# Side-chain substitutions in a minibinder against B1L550

The target was the protein with UniProt accession B1L550.

Target sequence: MRLPEELLERARDIHSEAPSHRIKLDRVGSFGLKVPVEFKGFLLLAEADVWVSLPEGRRGVDLSRQVEAIYELSNPPKDPFSLCREAAISLLEKLNYADSSGVSIRFDAPLQDGESLKYYGVEISSIASDEIINKIRVEILGMTACPCTAELIRAYKSSEIAATHTQRSLGILEVSTKAEHPDPDKLASIIERAMSSPLRTYTKRPDEGGLVIRSLSNARLAEDVVREMIHLFLEEFGHLPEDTHILAAVRSMESVHMHDIYAERSFSLDEIRKEISSH

Starting binder sequence: SRELELEYRKLLMEAFKLILEAMKLLREGNPEEALRLLEKAFELAQRAFELAEDDPKTRFALTLMAQIRELQAEAYKKLGDKERAKELKEEARELEEELGKW

Structure prediction before any mutation:
Amino acid sequence: MRLPEELLERARDIHSEAPSHRIKLDRVGSFGLKVPVEFKGFLLLAEADVWVSLPEGRRGVDLSRQVEAIYELSNPPKDPFSLCREAAISLLEKLNYADSSGVSIRFDAPLQDGESLKYYGVEISSIASDEIINKIRVEILGMTACPCTAELIRAYKSSEIAATHTQRSLGILEVSTKAEHPDPDKLASIIERAMSSPLRTYTKRPDEGGLVIRSLSNARLAEDVVREMIHLFLEEFGHLPEDTHILAAVRSMESVHMHDIYAERSFSLDEIRKEISSH
Amino acid sequence: SRELELEYRKLLMEAFKLILEAMKLLREGNPEEALRLLEKAFELAQRAFELAEDDPKTRFALTLMAQIRELQAEAYKKLGDKERAKELKEEARELEEELGKW
């Protein structure tokens, strides 16, 4: 037996009613949507979150229209940055009671590693209102070597042991800007270059020795990895708007400790330039 | 290989298209037609899983397979077949466990 048509039409109108408690909400949305994207010729699975603001006088959000906005734009698959921005704009157009919208898209980006691919984490977002704010976070694993242990071994006449401990480290760059999203491959490259050695998906025996030697030659404190990331970032992206905000961080999974080492710095371009120029 | 990559891509694009159509049919109260599309989508995703050449491609195919099982469960629930719906939800959970291995 069908529900009465009048009941179904009243249910469709509930969202536009005033709520019992007139409190605005900042983010009301659908999270964890699976969407395909096309990135650098690869078809990738992304996970998307979509949301809008909800004014104090409106009871609910039409969630099916949110989901439709991103699914319509994701078929056929397109570049995730265009999808992100266009979906955020489409949400404001479709849900005209909202003051702002947001879309985030997470995927593993392929990076050529010799004849193989490796992957690194990317999360992008676009927040649309009277302007658009774009954010990108890149996370990539690399290798770090401890300079303190290397010096200690050298001091104890460890000519037969010319090494230090090495560990996997997660490097993080996060950029929030009114400009277009920075190229994630360039951010990943900055992180890898700041570390002691890249992490390879496949290494033959001679190549393994080369990676260890490079790690030893580039031994760095976690603090200096972050400093180098900032230096390299400014060389590549110093042209971005002055109010661009950056977070640079590294988390080292130390092989000789029971816990991780962490270093982080956040700044605006204006702030860091004043800091550097005062020396 | 390039031939395997193109076939993998083709299979997943068609599977995703069928998933979107099935989701629409479920919203419109047509679970029987949705099930026909979902059966086809699962076959395509399973073939893509067999062709996958690395972990991310394997995870993509498995994710779609799990999503399809969840949608099939929803469709059978709308048809009043609670036992079939329960079986398909359990299959979705098993696929998600498999996904965690990659």
């Amino acid at each position: 037996m069908r529900l009465p048509e009048e009941l179904l039409e009243r249910a469709r109108d509930i969202h536009s009613e005033a709520p019992s408690h007139r409190i605005k909400l900042d983010r009301v949305g659908s999270f964890g949507l699976k969407v395909p994207v096309e990135f650098k010729g690869f078809l990738l699975l992304a996970e998307a979150d979509v949301w809008v603001s909800l004014p104090e006088g409106r009871r609910g959000v039409d969630l099916s229209r949110q989901v439709e906005a991103i699914y319509e734009l994701s078929n056929p698959p397109k570049d995730p940055f265009s999808l992100c921005r266009e979906a955020a704009i489409s949400l404001l157009e479709k849900l005209n009671y909202a003051d702002s919208s947001g879309v985030s898209i997470r995927f593993d980006a392929p990076l050529q590693d010799g004849e193989s691919l490796k992957y690194y984490g990317v999360e992008i977002s676009s927040i649309a209102s009277d302007e658009i704010i774009n954010k990108i976070r890149v996370e990539i694993l690399g290798m770090t070597a401890c300079p303190c242990t290397a010096e200690l071994i050298r001091a104890y006449k460890s000519s037969e042991i010319a090494a230090t401990h090495t560990q996997r480290s997660l490097g993080i760059l996060e950029v929030s800007t009114k400009a277009e999203h920075p190229d994630p491959d360039k951010l990943a490259s900055i992180i890898e270059r700041a570390m002691s050695s890249p992490l390879r998906t496949y290494t033959k025996r001679p190549d393994e020795g080369g990676l260890v030697i490079r790690s030893l030659s580039n031994a760095r404190l976690a603090e200096d990895v972050v400093r180098e990331m900032i230096h390299l970032f400014l060389e590549e992206f110093g042209h971005l708007p002055e109010d661009t905000h950056i977070l640079a961080a590294v988390r080292s999974m130390e092989s000789v400790h029971m816990h991780d080492i962490y270093a982080e710095r956040s700044f605006s371009l204006d702030e860091i330039r004043k800091e550097i120029s005062s020396h | 290989s390039r031939e395997l990559e193109l076939e993998y891509r083709k299979l997943l694009m068609e599977a995703f298209k069928l998933i979107l159509e099935a989701m629409k049919l479920l919203r419109e109260g047509n679970p029987e037609e949705a099930l026909r599309l979902l059966e086809k989508a699962f076959e395509l995703a399973q073939r893509a899983f067999e062709l996958a050449e690395d972990d991310p491609k394997t995870r993509f195919a498995l994710t779609l397979m799990a999503q399809i099982r969840e949608l099939q469960a929803e469709a059978y629930k709308k048809l009043g077949d609670k036992e079939r719906a329960k079986e398909l939800k359990e299959e979705a959970r098993e696929l998600e466990e498999e996904l965690g291995k990659w």

Every structure and every effect on binding described here was predicted by computer, not measured.

## Helix 3 and the target's strands

The first variant, F60W, was a poorer predicted binder than the starting design, which remained the parent. In helix 3 of the binder, F60 had rested against a hydrophobic patch formed by target P36, L43, L44 and L45. With tryptophan there, the binder could not be placed reliably, suggesting that the patch had too little room for a double ring.

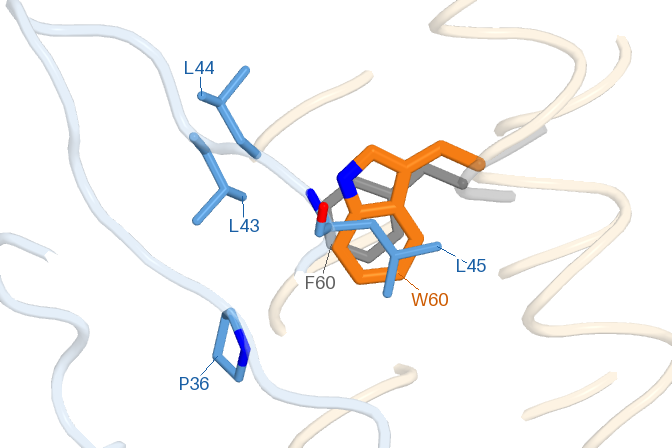
F60W beside target P36, L43, L44 and L45, with the old side chain in gray, the new one in orange and target residues in blue. In every panel, a dashed line is a polar contact in that particular model; some don't hold up in repeat predictions, and the text doesn't count them.

T63W, one turn along the helix, came out ahead in the prediction and became the parent. Threonine had touched target K34 and L45, and tryptophan reached P36 as well. A longer side chain probably suited this site, although the whole binder also shifted. Among other changes, its R9 gained a hydrogen bond to the backbone of target G41, while its R27 lost a salt bridge with target E68.

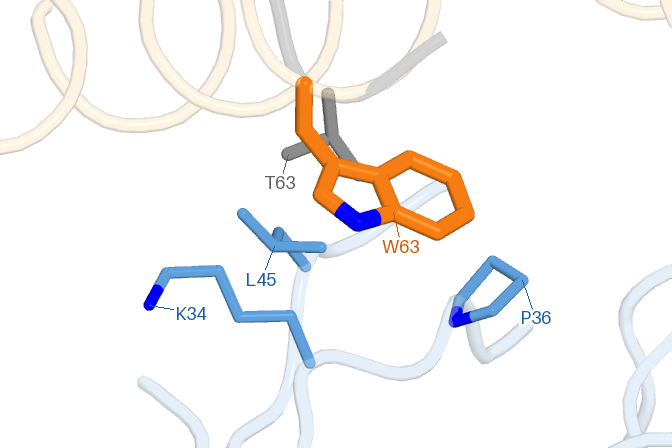
T63W with target K34, P36 and L45, the old binder superimposed on the new pose.

## Helix 1 and the surrounding polar contacts

With M13F and D54M together, predicted affinity fell sharply, and both were dropped. Binder M13 had lain against target L43, while D54, in a binder loop, had hydrogen-bonded to target Y119. No dependable pose emerged. A rigid ring may have crowded position 13, and methionine could not be expected to replace the aspartate's hydrogen bond, but the two effects were not separated.

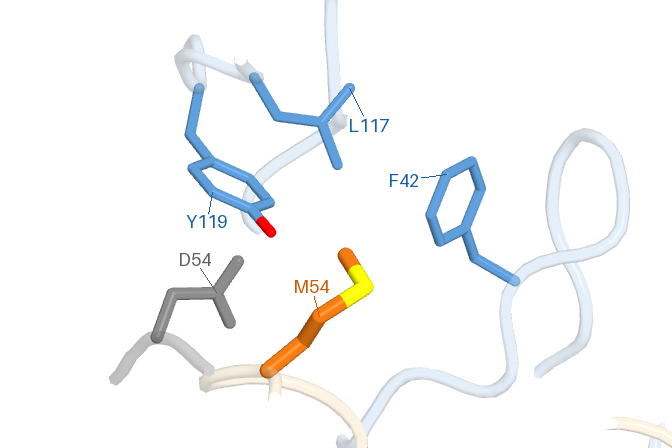
D54M near target F42, L117 and Y119.

L20Y with K82Y left predicted binding about the same, so the parent was retained. Binder L20 had contacted target loop residues N75 and P76, whereas tyrosine found no lasting partner. Y82, in helix 4, only grazed target R2. Neither ring appeared to bury much target surface.

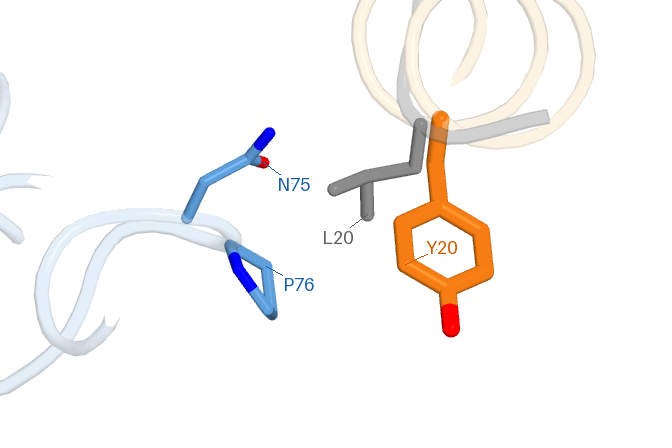
L20Y beside target N75 and P76.

The pair M13V and R59Y came out far behind in the prediction and was discarded. The binder no longer had a well-defined position on the target. Short, branched valine may have failed to reach target L43 as methionine had, and tyrosine lacked the charge with which R59 had paired with target D108. Either could have contributed.

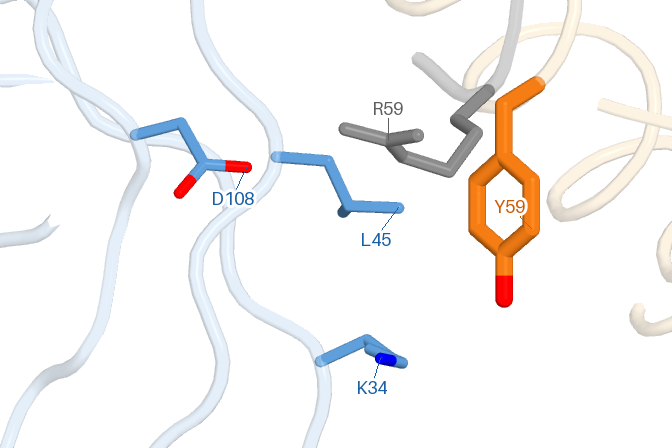
R59Y with target K34, L45 and D108.

M13L with L20R was predicted to boost binding, and both substitutions entered the parent. L13 preserved the contact with target L43. R20 lay along target N75 and P76, as leucine had, and added a hydrogen bond to N75. Arginine's long stem and polar tip plausibly suited this loop, although L13 may have shared the credit.

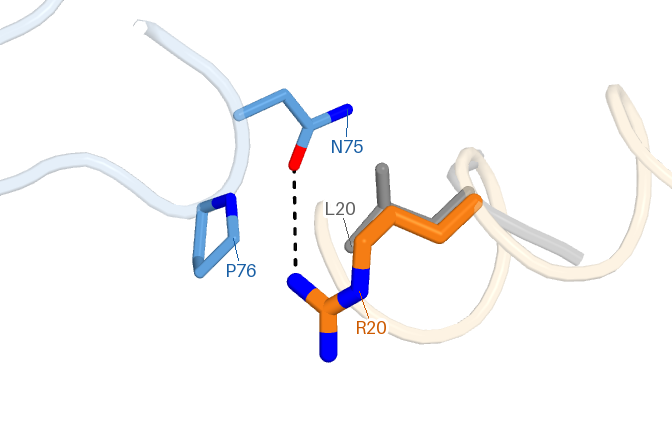
L20R beside target N75 and P76.

F16K made a much poorer predicted binder and was rejected. The helix 1 phenylalanine had sat against target P36 and P77, and with lysine the binder's placement became uncertain. Aromatic rings stack well on prolines, so a flexible, charged side chain was probably a poor substitute.

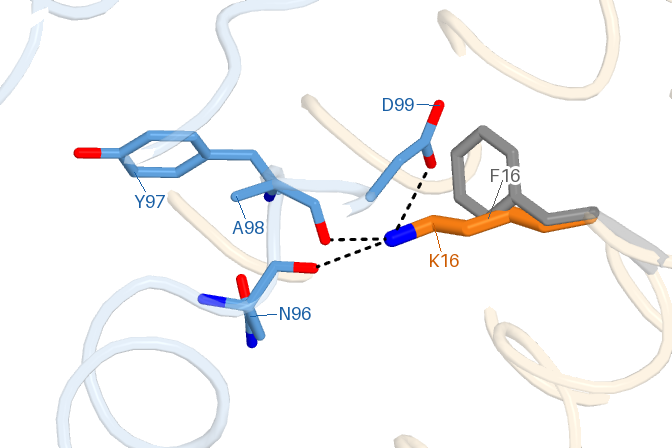
F16K with target N96, Y97, A98 and D99, the old binder superimposed on the new pose.

Under L13H, predicted affinity fell steeply, and the parent kept its leucine. L13 had met target L43, but the histidine variant yielded no trustworthy complex. This single substitution suggested that position 13 needed an aliphatic side chain of suitable shape, consistent with the earlier pairs containing phenylalanine and valine.

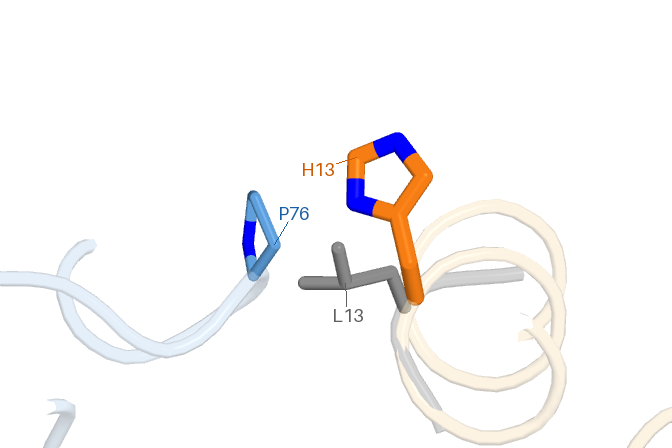
L13H with target P76, the old binder overlaid on the new pose.

## The start of helix 3

K57Y was predicted to diminish binding and was not kept. Binder K57 had hydrogen-bonded to target Y119, whereas tyrosine merely brushed target F42, L117 and Y119. Binder D54 also lost its packing against Y119, and R59 its salt bridge with target D108. These losses apparently outweighed new contacts made by helix 1.

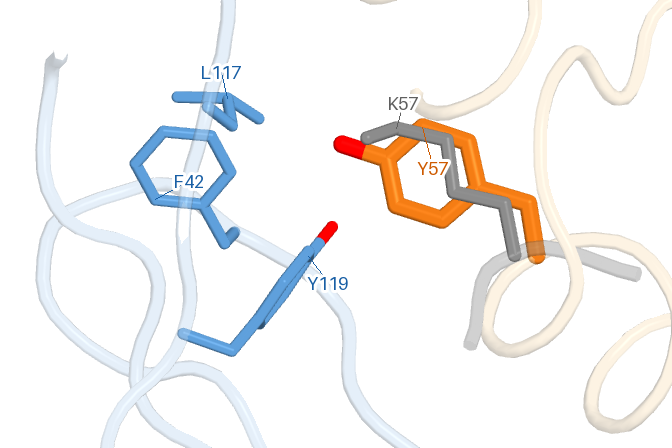
K57Y among target F42, L117 and Y119.

R59F came out behind the parent in the prediction, so arginine stayed. The salt bridge with target D108 gave way to a glancing contact with target L45. Gains elsewhere, including a salt bridge from binder E74 to target R2, did not compensate, which suggested that a positive charge opposite D108 was useful.

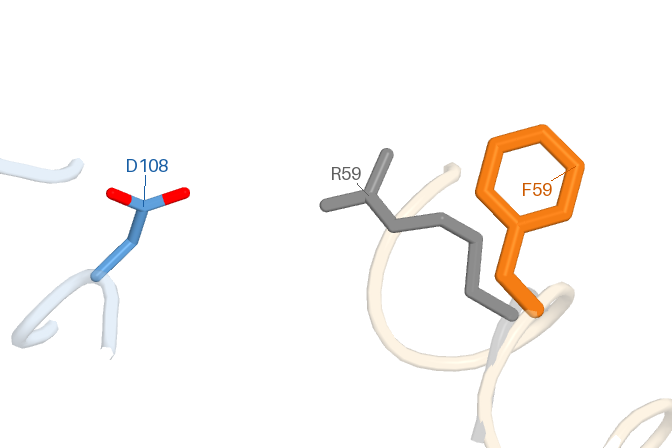
R59F near target D108.

With K57F, predicted affinity rose slightly, and this variant became the parent. Phenylalanine gave up the hydrogen bond to target Y119 but settled against target F42 and L117. Lacking tyrosine's hydroxyl, it may have fitted this nonpolar surface without disturbing neighboring contacts.

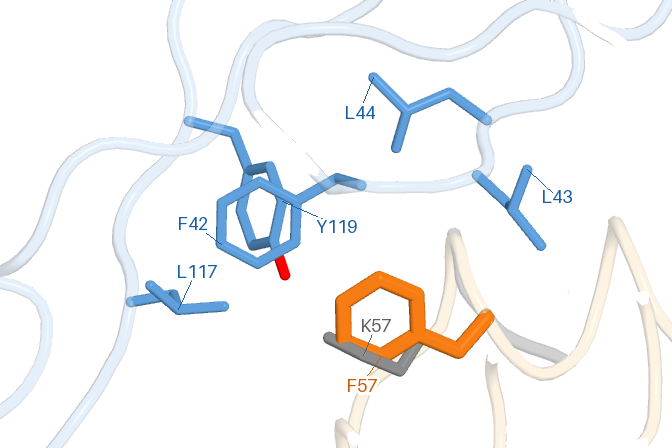
K57F with target F42, L43, L44, L117 and Y119.

F57A combined with K77F made little difference to predicted binding and was not adopted. Alanine lost the contacts with target F42 and L117, while position 77, farther along helix 3, had no consistent target partner before or after. Unless K77F masked a loss, the ring at 57 contributed little, in keeping with its small initial benefit.

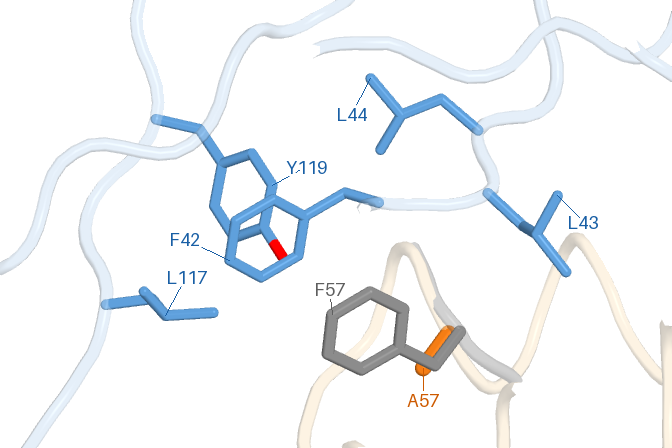
F57A with target F42, L43, L44, L117 and Y119.

F57W was a far poorer predicted binder, leaving F57 in the parent. Tryptophan still met target F42 but no longer L117, and binder D54 lost both its hydrogen bond and its packing with target Y119. The larger ring probably displaced the adjacent binder loop. Excess bulk here thus seemed more costly than an unfilled space.

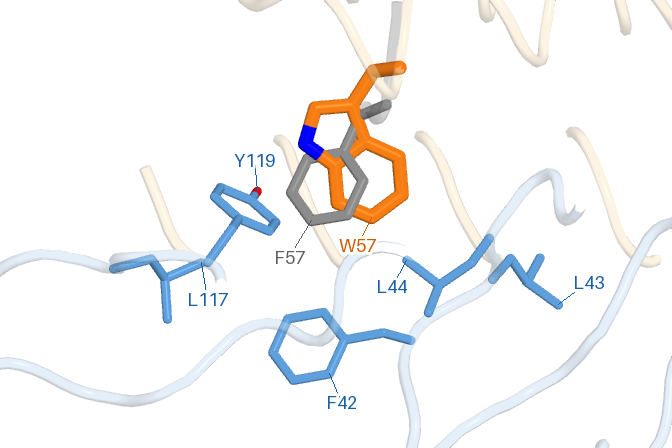
F57W with target F42, L43, L44, L117 and Y119.

## The hydrophobic patch and its rim

Together, R9Y and F60Y were predicted to diminish binding greatly, and neither was retained. Binder R9 had formed a salt bridge with target E38 and a hydrogen bond to the backbone of G41, while F60 had covered the hydrophobic patch. No convincing binding arrangement remained. Removing the charge, burying a hydroxyl or both could have been responsible.

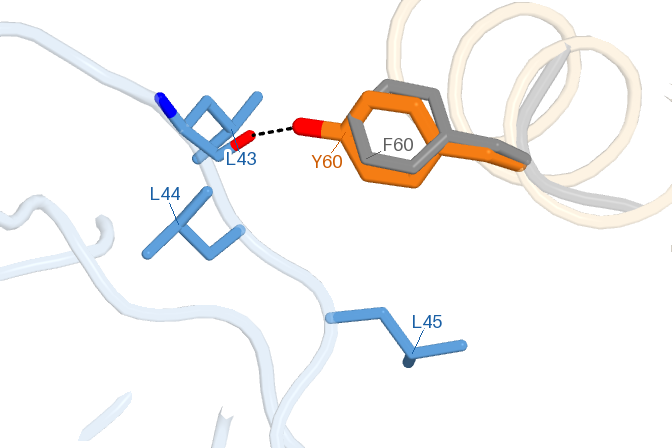
F60Y with target L43, L44 and L45, the old binder superimposed on the new pose.

Predicted affinity rose with E5Y and F60L, and both were carried forward. In helix 1, E5 had only skimmed target F42 and L117, but tyrosine lay against F42 and hydrogen-bonded to the backbone of target L43. L60 kept the contacts with target L43, L44 and L45 while giving up P36, and binder F16 gained a backbone hydrogen bond with target N75. The benefit could have come from the tyrosine, from an easier fit of the smaller leucine, or from both.

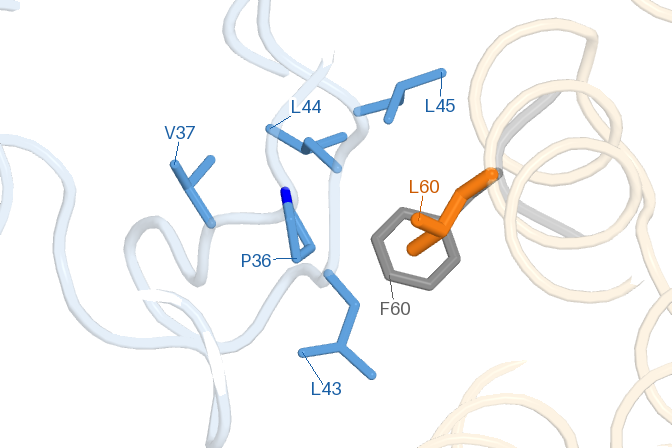
F60L with target P36, V37, L43, L44 and L45.

W63E came out about level in the prediction, and the parent stood. Glutamate still contacted target K34 and L45, though not P36. Binder L12 and L99 lost their target contacts, while binder E96 gained a salt bridge with K34. Favorable charge near that lysine may have offset the lost packing, so an aromatic ring did not appear essential at position 63.

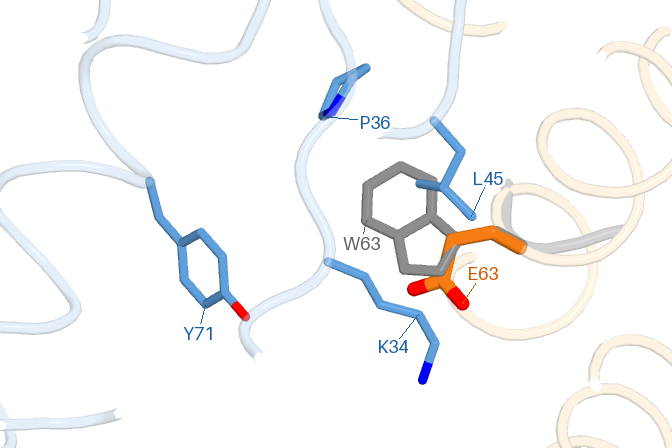
W63E with target K34, P36, L45 and Y71.

## The interface as a whole

The best design carried E5Y, M13L, L20R, K57F, F60L and T63W. It was a far better predicted binder than the starting design, and its interface was modelled with confidence.

Final binder sequence: SRELYLEYRKLLLEAFKLIREAMKLLREGNPEEALRLLEKAFELAQRAFELAEDDPFTRLALWLMAQIRELQAEAYKKLGDKERAKELKEEARELEEELGKW

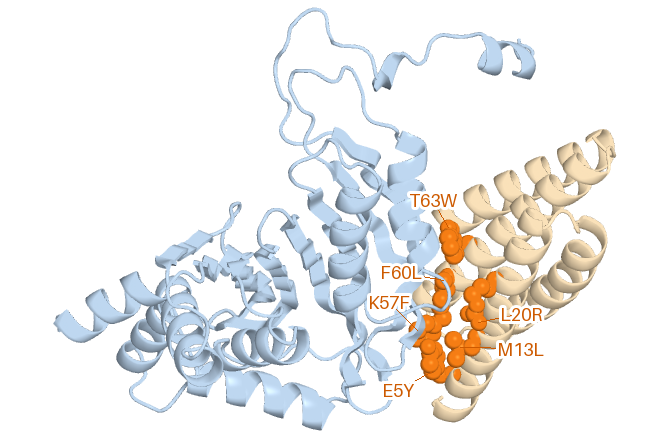
The final complex, with the target in pale blue, the binder in pale orange and the side chains that differ from the start as orange spheres.

Against this target, the predictions favored nonpolar side chains of moderate size over target L43 to L45, with leucine at binder positions 13 and 60, and phenylalanine at 16 against target P36 and P77. Beside target K34, position 63 did better with tryptophan than threonine, and about equally well with glutamate. Phenylalanine at 57 added a little.

Around this center, the favored binder had polar groups matched to specific partners: R9 to target E38 and G41, D54 to target Y119, and Y5 to the target backbone at L43, with R20 along target N75 and P76. These were varied only in pairs, so their individual worth remained uncertain. Arginine was preferred to phenylalanine at 59, although its salt bridge was not among the final contacts. The predictions argued against histidine at 13, lysine at 16, tyrosine or tryptophan at 57, and tryptophan at 60.